Nanobody designs against the putative RNA binding protein YcfA

The target is the putative RNA binding protein YcfA (HicA-like mRNA interferase family) from Methanomicrobiaceae.

Target sequence: MPGRKPVSGETVIKILSKEYGFTVSGRSGSHVRLSKETPAGKVGTVVPLHRELKTGTLRGVLKLAKIDPDDFAQYL

Starting nanobody, numbered sequentially along the chain: EVQLVESGGGTVQPGGSLRLSCEVSGTISNIYRMGWDRQAPGKQRELVATIDRGGITEYADSVKGRFAISRDKDKNTVYLEMNNLKPEDTAVYYCDVLAALGSPWSSIRSWGQGTQVTVSS

The predicted pose of the binder on its target:
Amino acid sequence: MPGRKPVSGETVIKILSKEYGFTVSGRSGSHVRLSKETPAGKVGTVVPLHRELKTGTLRGVLKLAKIDPDDFAQYL
Amino acid sequence: EVQLVESGGGTVQPGGSLRLSCEVSGTISNIYRMGWDRQAPGKQRELVATIDRGGITEYADSVKGRFAISRDKDKNTVYLEMNNLKPEDTAVYYCDVLAALGSPWSSIRSWGQGTQVTVSS
């Protein structure tokens, strides 16, 4: 299907920070932990620093971040 | 290097309304999120409302339906409309801004000096 492009971990981190207000809270090897303080509590996720994230990995990142994948896709 | 100027505080009766504003200036290149914290005497500071770059808002349960956060993207200004104010809303309200310093690895969260809101009969 034309139009699908690979998404890197760095790109995901950039979007999470810029558009969703997450900050880097830690790193363990190739995995970067991000968090966001919200009025309802703290939300966190973990992003692998791969040049290409598999679709399932990206969905997992977004699920933990409590982000609608369709909303996220508008910034890709 | 970041300057946050809050305004709009004051004293009102219960059920009243106030509109807070915060203007952000300085050398910060990107603002990722804007929001409002408050701190009542003897209590910890709490985050009451946020708005991200995409316009998504979040509120503390204690203010849902009464407070509305908004921003003017062109002026780096955030507002808090506070309606049906209650004595428990009495606090110093602080502008709360998360901004980039060139990359997502070097962001900074800044607070203003605060503006007093007093709700009393």

All structures and outcomes here were predicted by computation and judged at the binding interface, and none was measured.

Trial 1. The nanobody received two swaps, Thr50Trp in CDR2 and Trp105Thr in CDR3. Thr50 had only grazed the target's Pro39, while Trp105 lay against its Val24, Val32 and Leu49. The variant was a poorer predicted binder than the starting design and could not be placed on the target with confidence. Threonine probably covered too little of that hydrophobic patch, though the added bulk at position 50 may also have mattered.

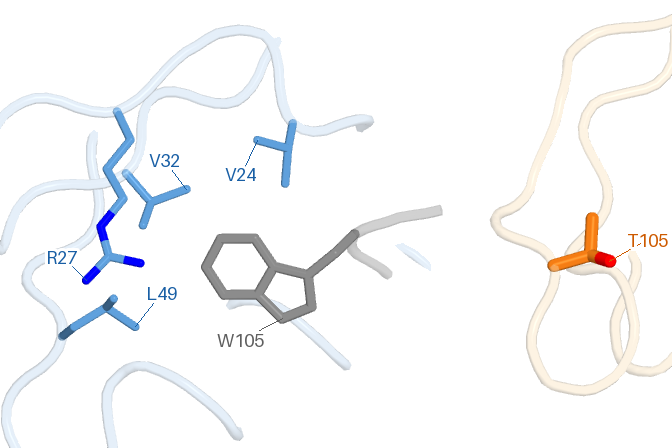
Trp105Thr is laid onto the earlier pose near Val24, Arg27, Val32 and Leu49, with the old side chain gray, the new one orange and target residues blue. Throughout, dashed lines are the polar contacts of just the one model drawn; some don't hold up in repeat predictions, and the text doesn't count them.

Trial 2. Leu98Ile altered a CDR3 residue that rested on the target's Gly21 and Thr23, where a loop runs into a strand. This gave a poorer predicted binder, with no reliable pose. Isoleucine is as large and as hydrophobic as leucine but branches closer to the backbone, so the site appeared sensitive to shape.

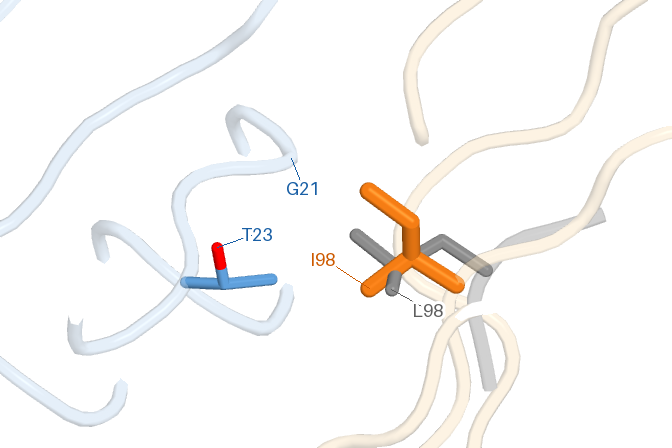
Leu98Ile is shown with the target's Gly21 and Thr23.

Trial 3. Thr50Trp was paired with Pro104Gln in CDR3. The threonine sat at the edge of the target's Pro39, and the proline touched Ile13 on a target helix. The pair made a poorer predicted binder whose placement was uncertain. A polar amide may have been a weak partner for isoleucine, but the tryptophan could equally have been responsible.

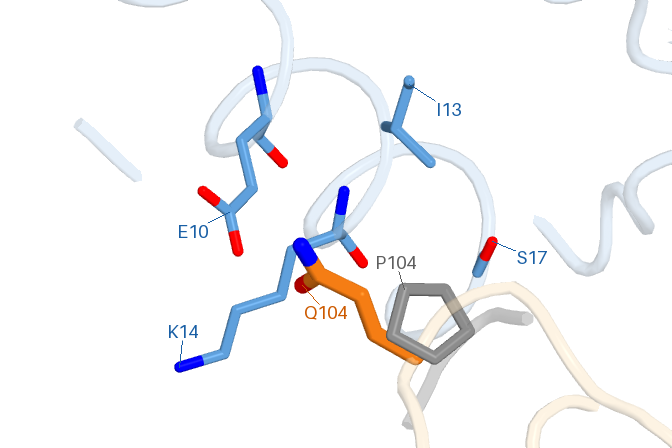
Pro104Gln is overlaid on the earlier pose beside the target's Glu10, Ile13, Lys14 and Ser17.

Trial 4. Arg53Asp reversed a charge in CDR2. The arginine had lain along the target's Lys18 and Glu19, forming a salt bridge with the glutamate despite the lysine's like charge nearby. A poorer predicted binder resulted, and no dependable pose emerged. Aspartate might have suited the lysine, but it gave up the bridge and the long side chain, and probably faced repulsion from Glu19.

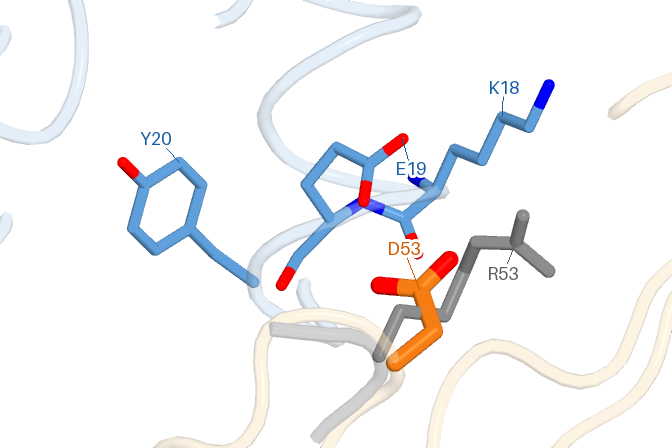
Arg53Asp is set on the earlier pose with the target's Lys18, Glu19 and Tyr20.

Trial 5. Tyr32Leu in CDR1 came with Glu58Ile in CDR2. The tyrosine had covered the target's Ser17 and Lys18, and the glutamate had leaned on its Thr38 and Pro39. The design was a poorer predicted binder, without a trustworthy model of the complex. Losing a flat aromatic face against the helix, or an acid on the CDR2 surface, could each have been the cause.

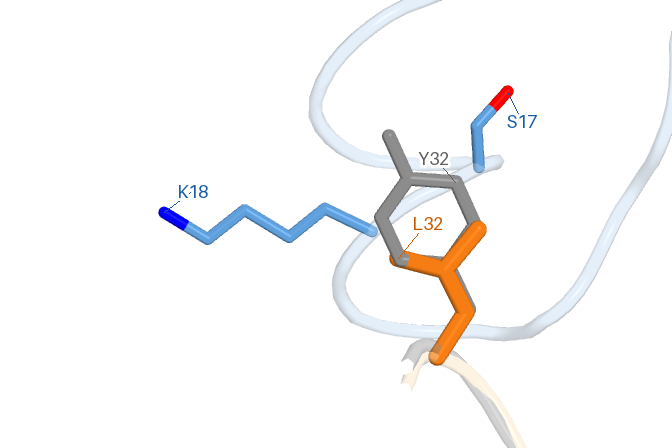
Tyr32Leu is superimposed on the earlier pose next to the target's Ser17 and Lys18.

Trial 6. Leu98Trp put a large ring system where leucine met the target's Gly21 and Thr23. It was a poorer predicted binder, and its position on the target remained unresolved. Taken with the isoleucine result, this suggested a close fit in which neither different branching nor extra bulk was easily accommodated.

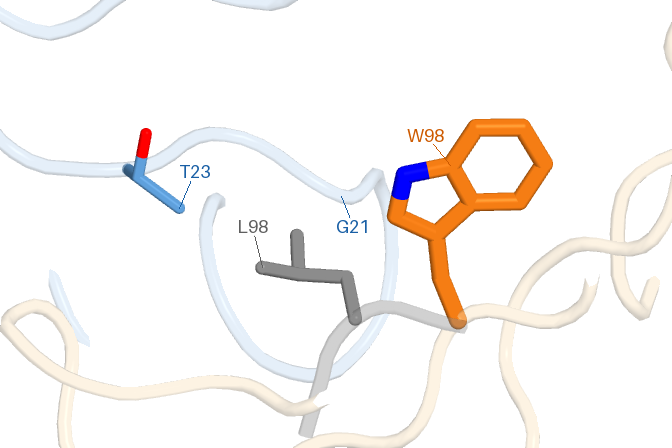
Leu98Trp appears beside the target's Gly21 and Thr23.

Trial 7. Arg109Pro replaced the CDR3 arginine that formed a salt bridge with Glu37 on a target strand. The swap produced a poorer predicted binder that lacked a credible pose. Proline cannot pair with a carboxylate and also restricts the backbone, so the cost may have come from the lost charge, a distorted loop or both.

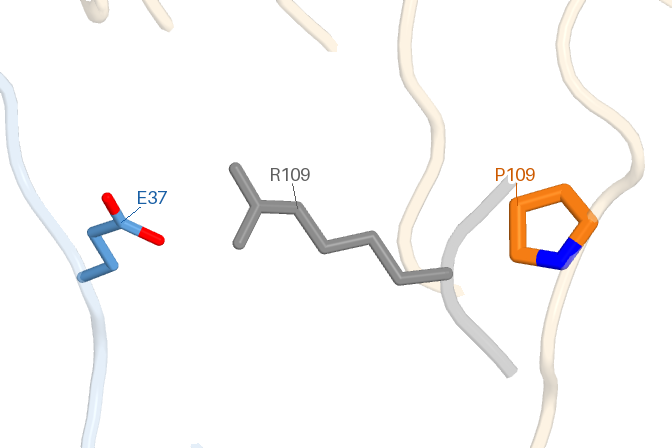
Arg109Pro is laid over the earlier pose near the target's Glu37.

Trial 8. Glu58Val and Leu98His changed the residues lying against the target's Thr38 and Pro39 and against its Gly21 and Thr23, respectively. Together they gave a poorer predicted binder, with no convincing placement. Histidine offered a polar ring in place of leucine's shape, and valine removed a charge. Either could have done the harm.

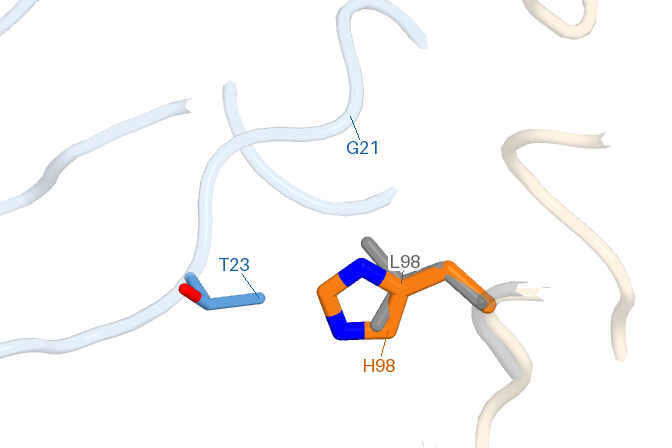
Leu98His is mapped onto the earlier pose with the target's Gly21 and Thr23.

Trial 9. Asp52Phe in CDR2 was combined with Pro104Thr. The aspartate had just brushed the target's Glu19, and the proline had met its Ile13. This variant was a poorer predicted binder, and its contacts could not be established. Phenylalanine may have been too large for position 52, or threonine may have offered Ile13 too little nonpolar surface.

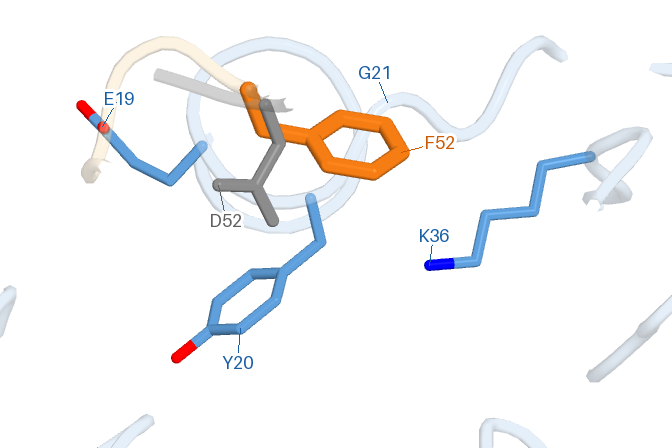
Asp52Phe is drawn with the target's Glu19, Tyr20, Gly21 and Lys36.

Trial 10. Ile56Met changed a CDR2 residue with no consistent target contact, while Arg109Thr changed the partner of the target's Glu37. The result was a poorer predicted binder with an uncertain pose. Both replacements of Arg109 had now removed its charge, making the lost salt bridge a plausible shared cause, although the methionine's effect was not separated.

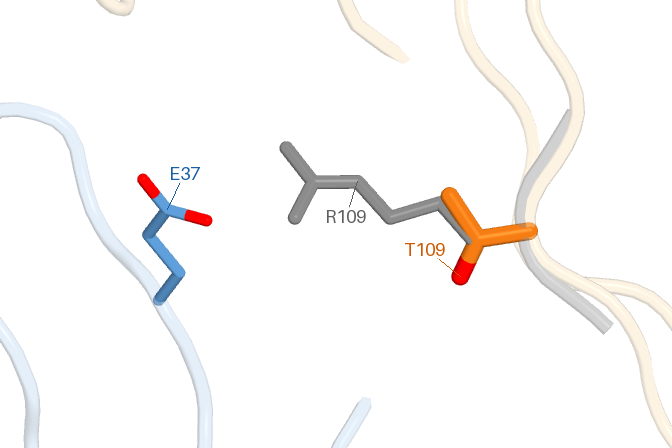
Arg109Thr is placed on the earlier pose beside the target's Glu37.

Trial 11. Gly54Leu added a side chain at a CDR2 position that had been in faint contact with the target's Tyr75. The prediction was for a poorer binder, and no pose could be trusted. Leucine probably needed more room than was available between the loop and the target.

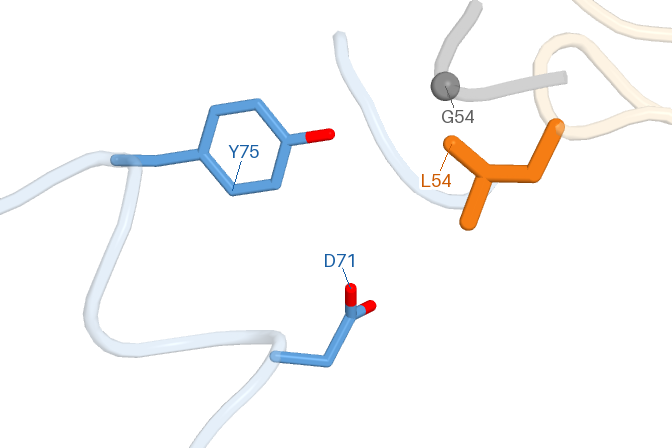
Gly54Leu is shown near the target's Asp71 and Tyr75.

Trial 12. Arg53Tyr and Tyr59Phe both lay in CDR2. Arg53 had packed against the target's Lys18 and Glu19 and formed a salt bridge with the latter, whereas Tyr59 scarcely reached its Pro39. The combination was a poorer predicted binder with no settled placement, and the starting design remained the current lead. As with aspartate at position 53, the lost bridge was a likely cause, though this trial did not isolate it.

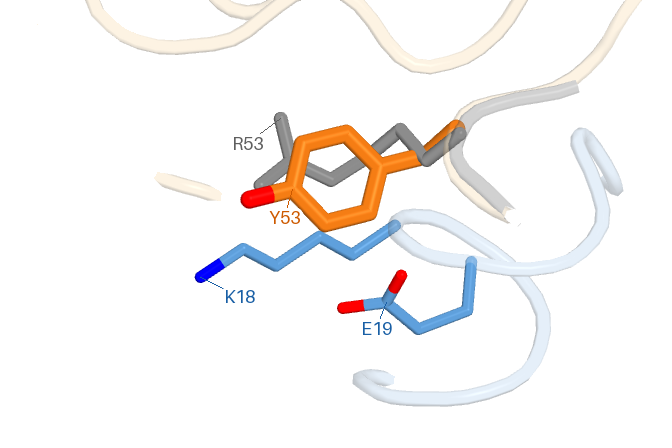
Arg53Tyr is overlaid on the earlier pose with the target's Lys18 and Glu19.

Trial 13. Pro104Phe introduced an aromatic ring where proline had touched only the target's Ile13. It was a far better predicted binder and became the current lead. Phe104 packed against Glu10, Ile13 and Lys14, spanning a turn of the target helix, and the neighboring Trp105 also gained contact with Glu10. The broad ring probably covered both the isoleucine and the carbon stems of the charged residues, something the smaller, polar glutamine and threonine were less suited to do.

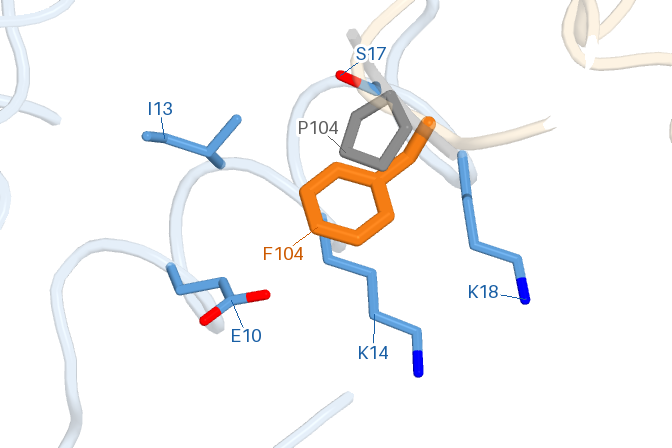
Pro104Phe is shown with the target's Glu10, Ile13, Lys14, Ser17 and Lys18.

Trial 14. Asp52Thr and Gly54Ala were made on the design carrying Phe104. There, Asp52 only skimmed the target's Glu19 and Tyr20, and Gly54 its Glu19 and Tyr75. The pair yielded a better predicted binder, which took over as the current lead. Thr52 hydrogen-bonded to the backbone of Glu19 and packed on Tyr20, while Ala54 made a backbone-to-backbone hydrogen bond with Glu19 and touched both it and Tyr75. Elsewhere, the binder's Ile56 reached the target's Tyr20, and its Glu58 formed a salt bridge with the target's Lys36. Removing an acid near Glu19 and using small side chains, unlike the earlier phenylalanine and leucine, probably let CDR2 settle closer. Neither swap could be credited alone.

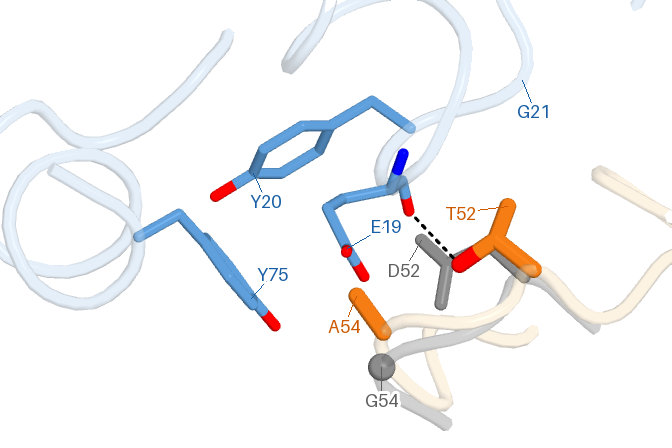
Asp52Thr and Gly54Ala are drawn with the target's Glu19, Tyr20, Gly21 and Tyr75.

Trial 15. Tyr32Trp and Tyr59Phe were added to the current lead, in which Tyr32 lay on the target's Ser17 and Lys18 and Tyr59 grazed its Pro39. The new design was a better predicted binder, and both swaps were carried forward. Trp32 and Phe59 had the same partners as their predecessors, so the contacts did not explain the gain. A broader ring against the helix may have helped, but the two swaps were not separated.

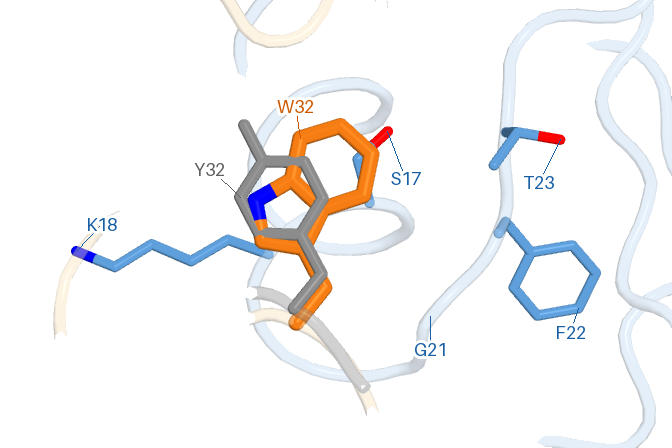
Tyr32Trp appears with the target's Ser17, Lys18, Gly21, Phe22 and Thr23.

Trial 16. Arg33Ala in CDR1 was paired with Ser103Asn in CDR3. Arg33 had hydrogen-bonded to the backbone of the target's Glu37, while Ser103 had no lasting contact. The variant was a far poorer predicted binder than the current lead and could not be positioned reliably. Alanine's side chain cannot make such a bond, which was the likelier explanation, although the asparagine might have disturbed CDR3.

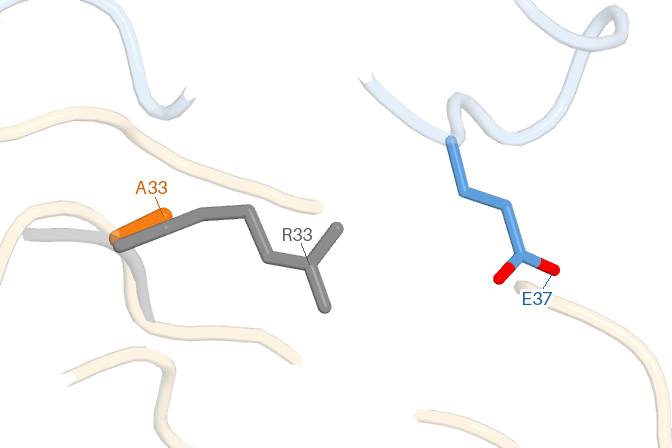
Arg33Ala is laid onto the earlier pose near the target's Glu37.

Trial 17. Arg33Ala came with Met34Asn, changing the residue bonded to the target's Glu37 backbone and a CDR1 neighbor that had no regular target contact. A far poorer predicted binder emerged, with no dependable pose. Two large losses sharing Arg33Ala pointed toward the arginine, though it was never changed alone. Position 34 usually faces a nanobody's core, so asparagine there may also have unsettled the fold.

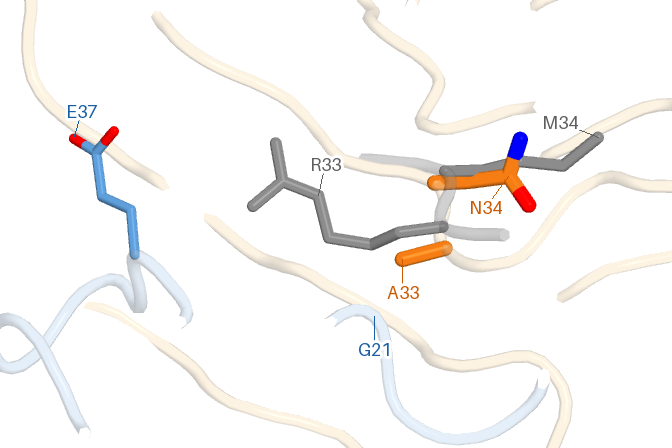
Arg33Ala and Met34Asn are superimposed on the earlier pose with the target's Gly21 and Glu37.

The best design was that of trial 15, carrying Tyr32Trp, Asp52Thr, Gly54Ala, Tyr59Phe and Pro104Phe. It was a far better predicted binder than the starting nanobody, and its interface was modelled with confidence.

Final sequence: EVQLVESGGGTVQPGGSLRLSCEVSGTISNIWRMGWDRQAPGKQRELVATITRAGITEFADSVKGRFAISRDKDKNTVYLEMNNLKPEDTAVYYCDVLAALGSFWSSIRSWGQGTQVTVSS

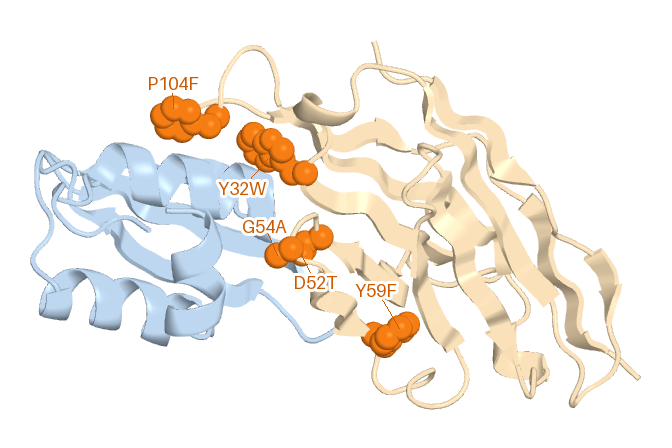
The whole final complex is shown with the target pale blue, the binder pale orange and the side chains that differ from the start as orange spheres.

The predictions favored large aromatic side chains over the target's helical face and the adjoining hydrophobic patch. The clearest case was the binder's Phe104 on Glu10, Ile13 and Lys14, the only gain traced to a single swap. Beside it, Trp105 covered the target's Ile13, Val24, Val32 and Leu49, and Trp32 lay on its Ser17 and Lys18. Around the target's Glu19, Tyr20 and Tyr75, the preference was for small residues able to reach the Glu19 backbone, as Thr52 and Ala54 did, with the binder's Ile56 alongside. The target's Gly21 and Thr23 were best met by leucine at binder position 98.

The favored polar contacts ran from the binder's Arg53 to the target's Glu19, from Arg109 to Glu37, from Arg33 to the Glu37 backbone, and from Glu58 to Lys36. Glu58 and the framework residue Leu47 also packed against the target's Thr38 and Pro39. The predictions argued against removing those charges, reshaping Leu98, putting bulky residues at binder positions 50, 52 or 54, and using smaller nonaromatic residues at 32, 104 or 105. These cautions were firmest for positions 53, 54, 98 and 109, where single swaps were tested.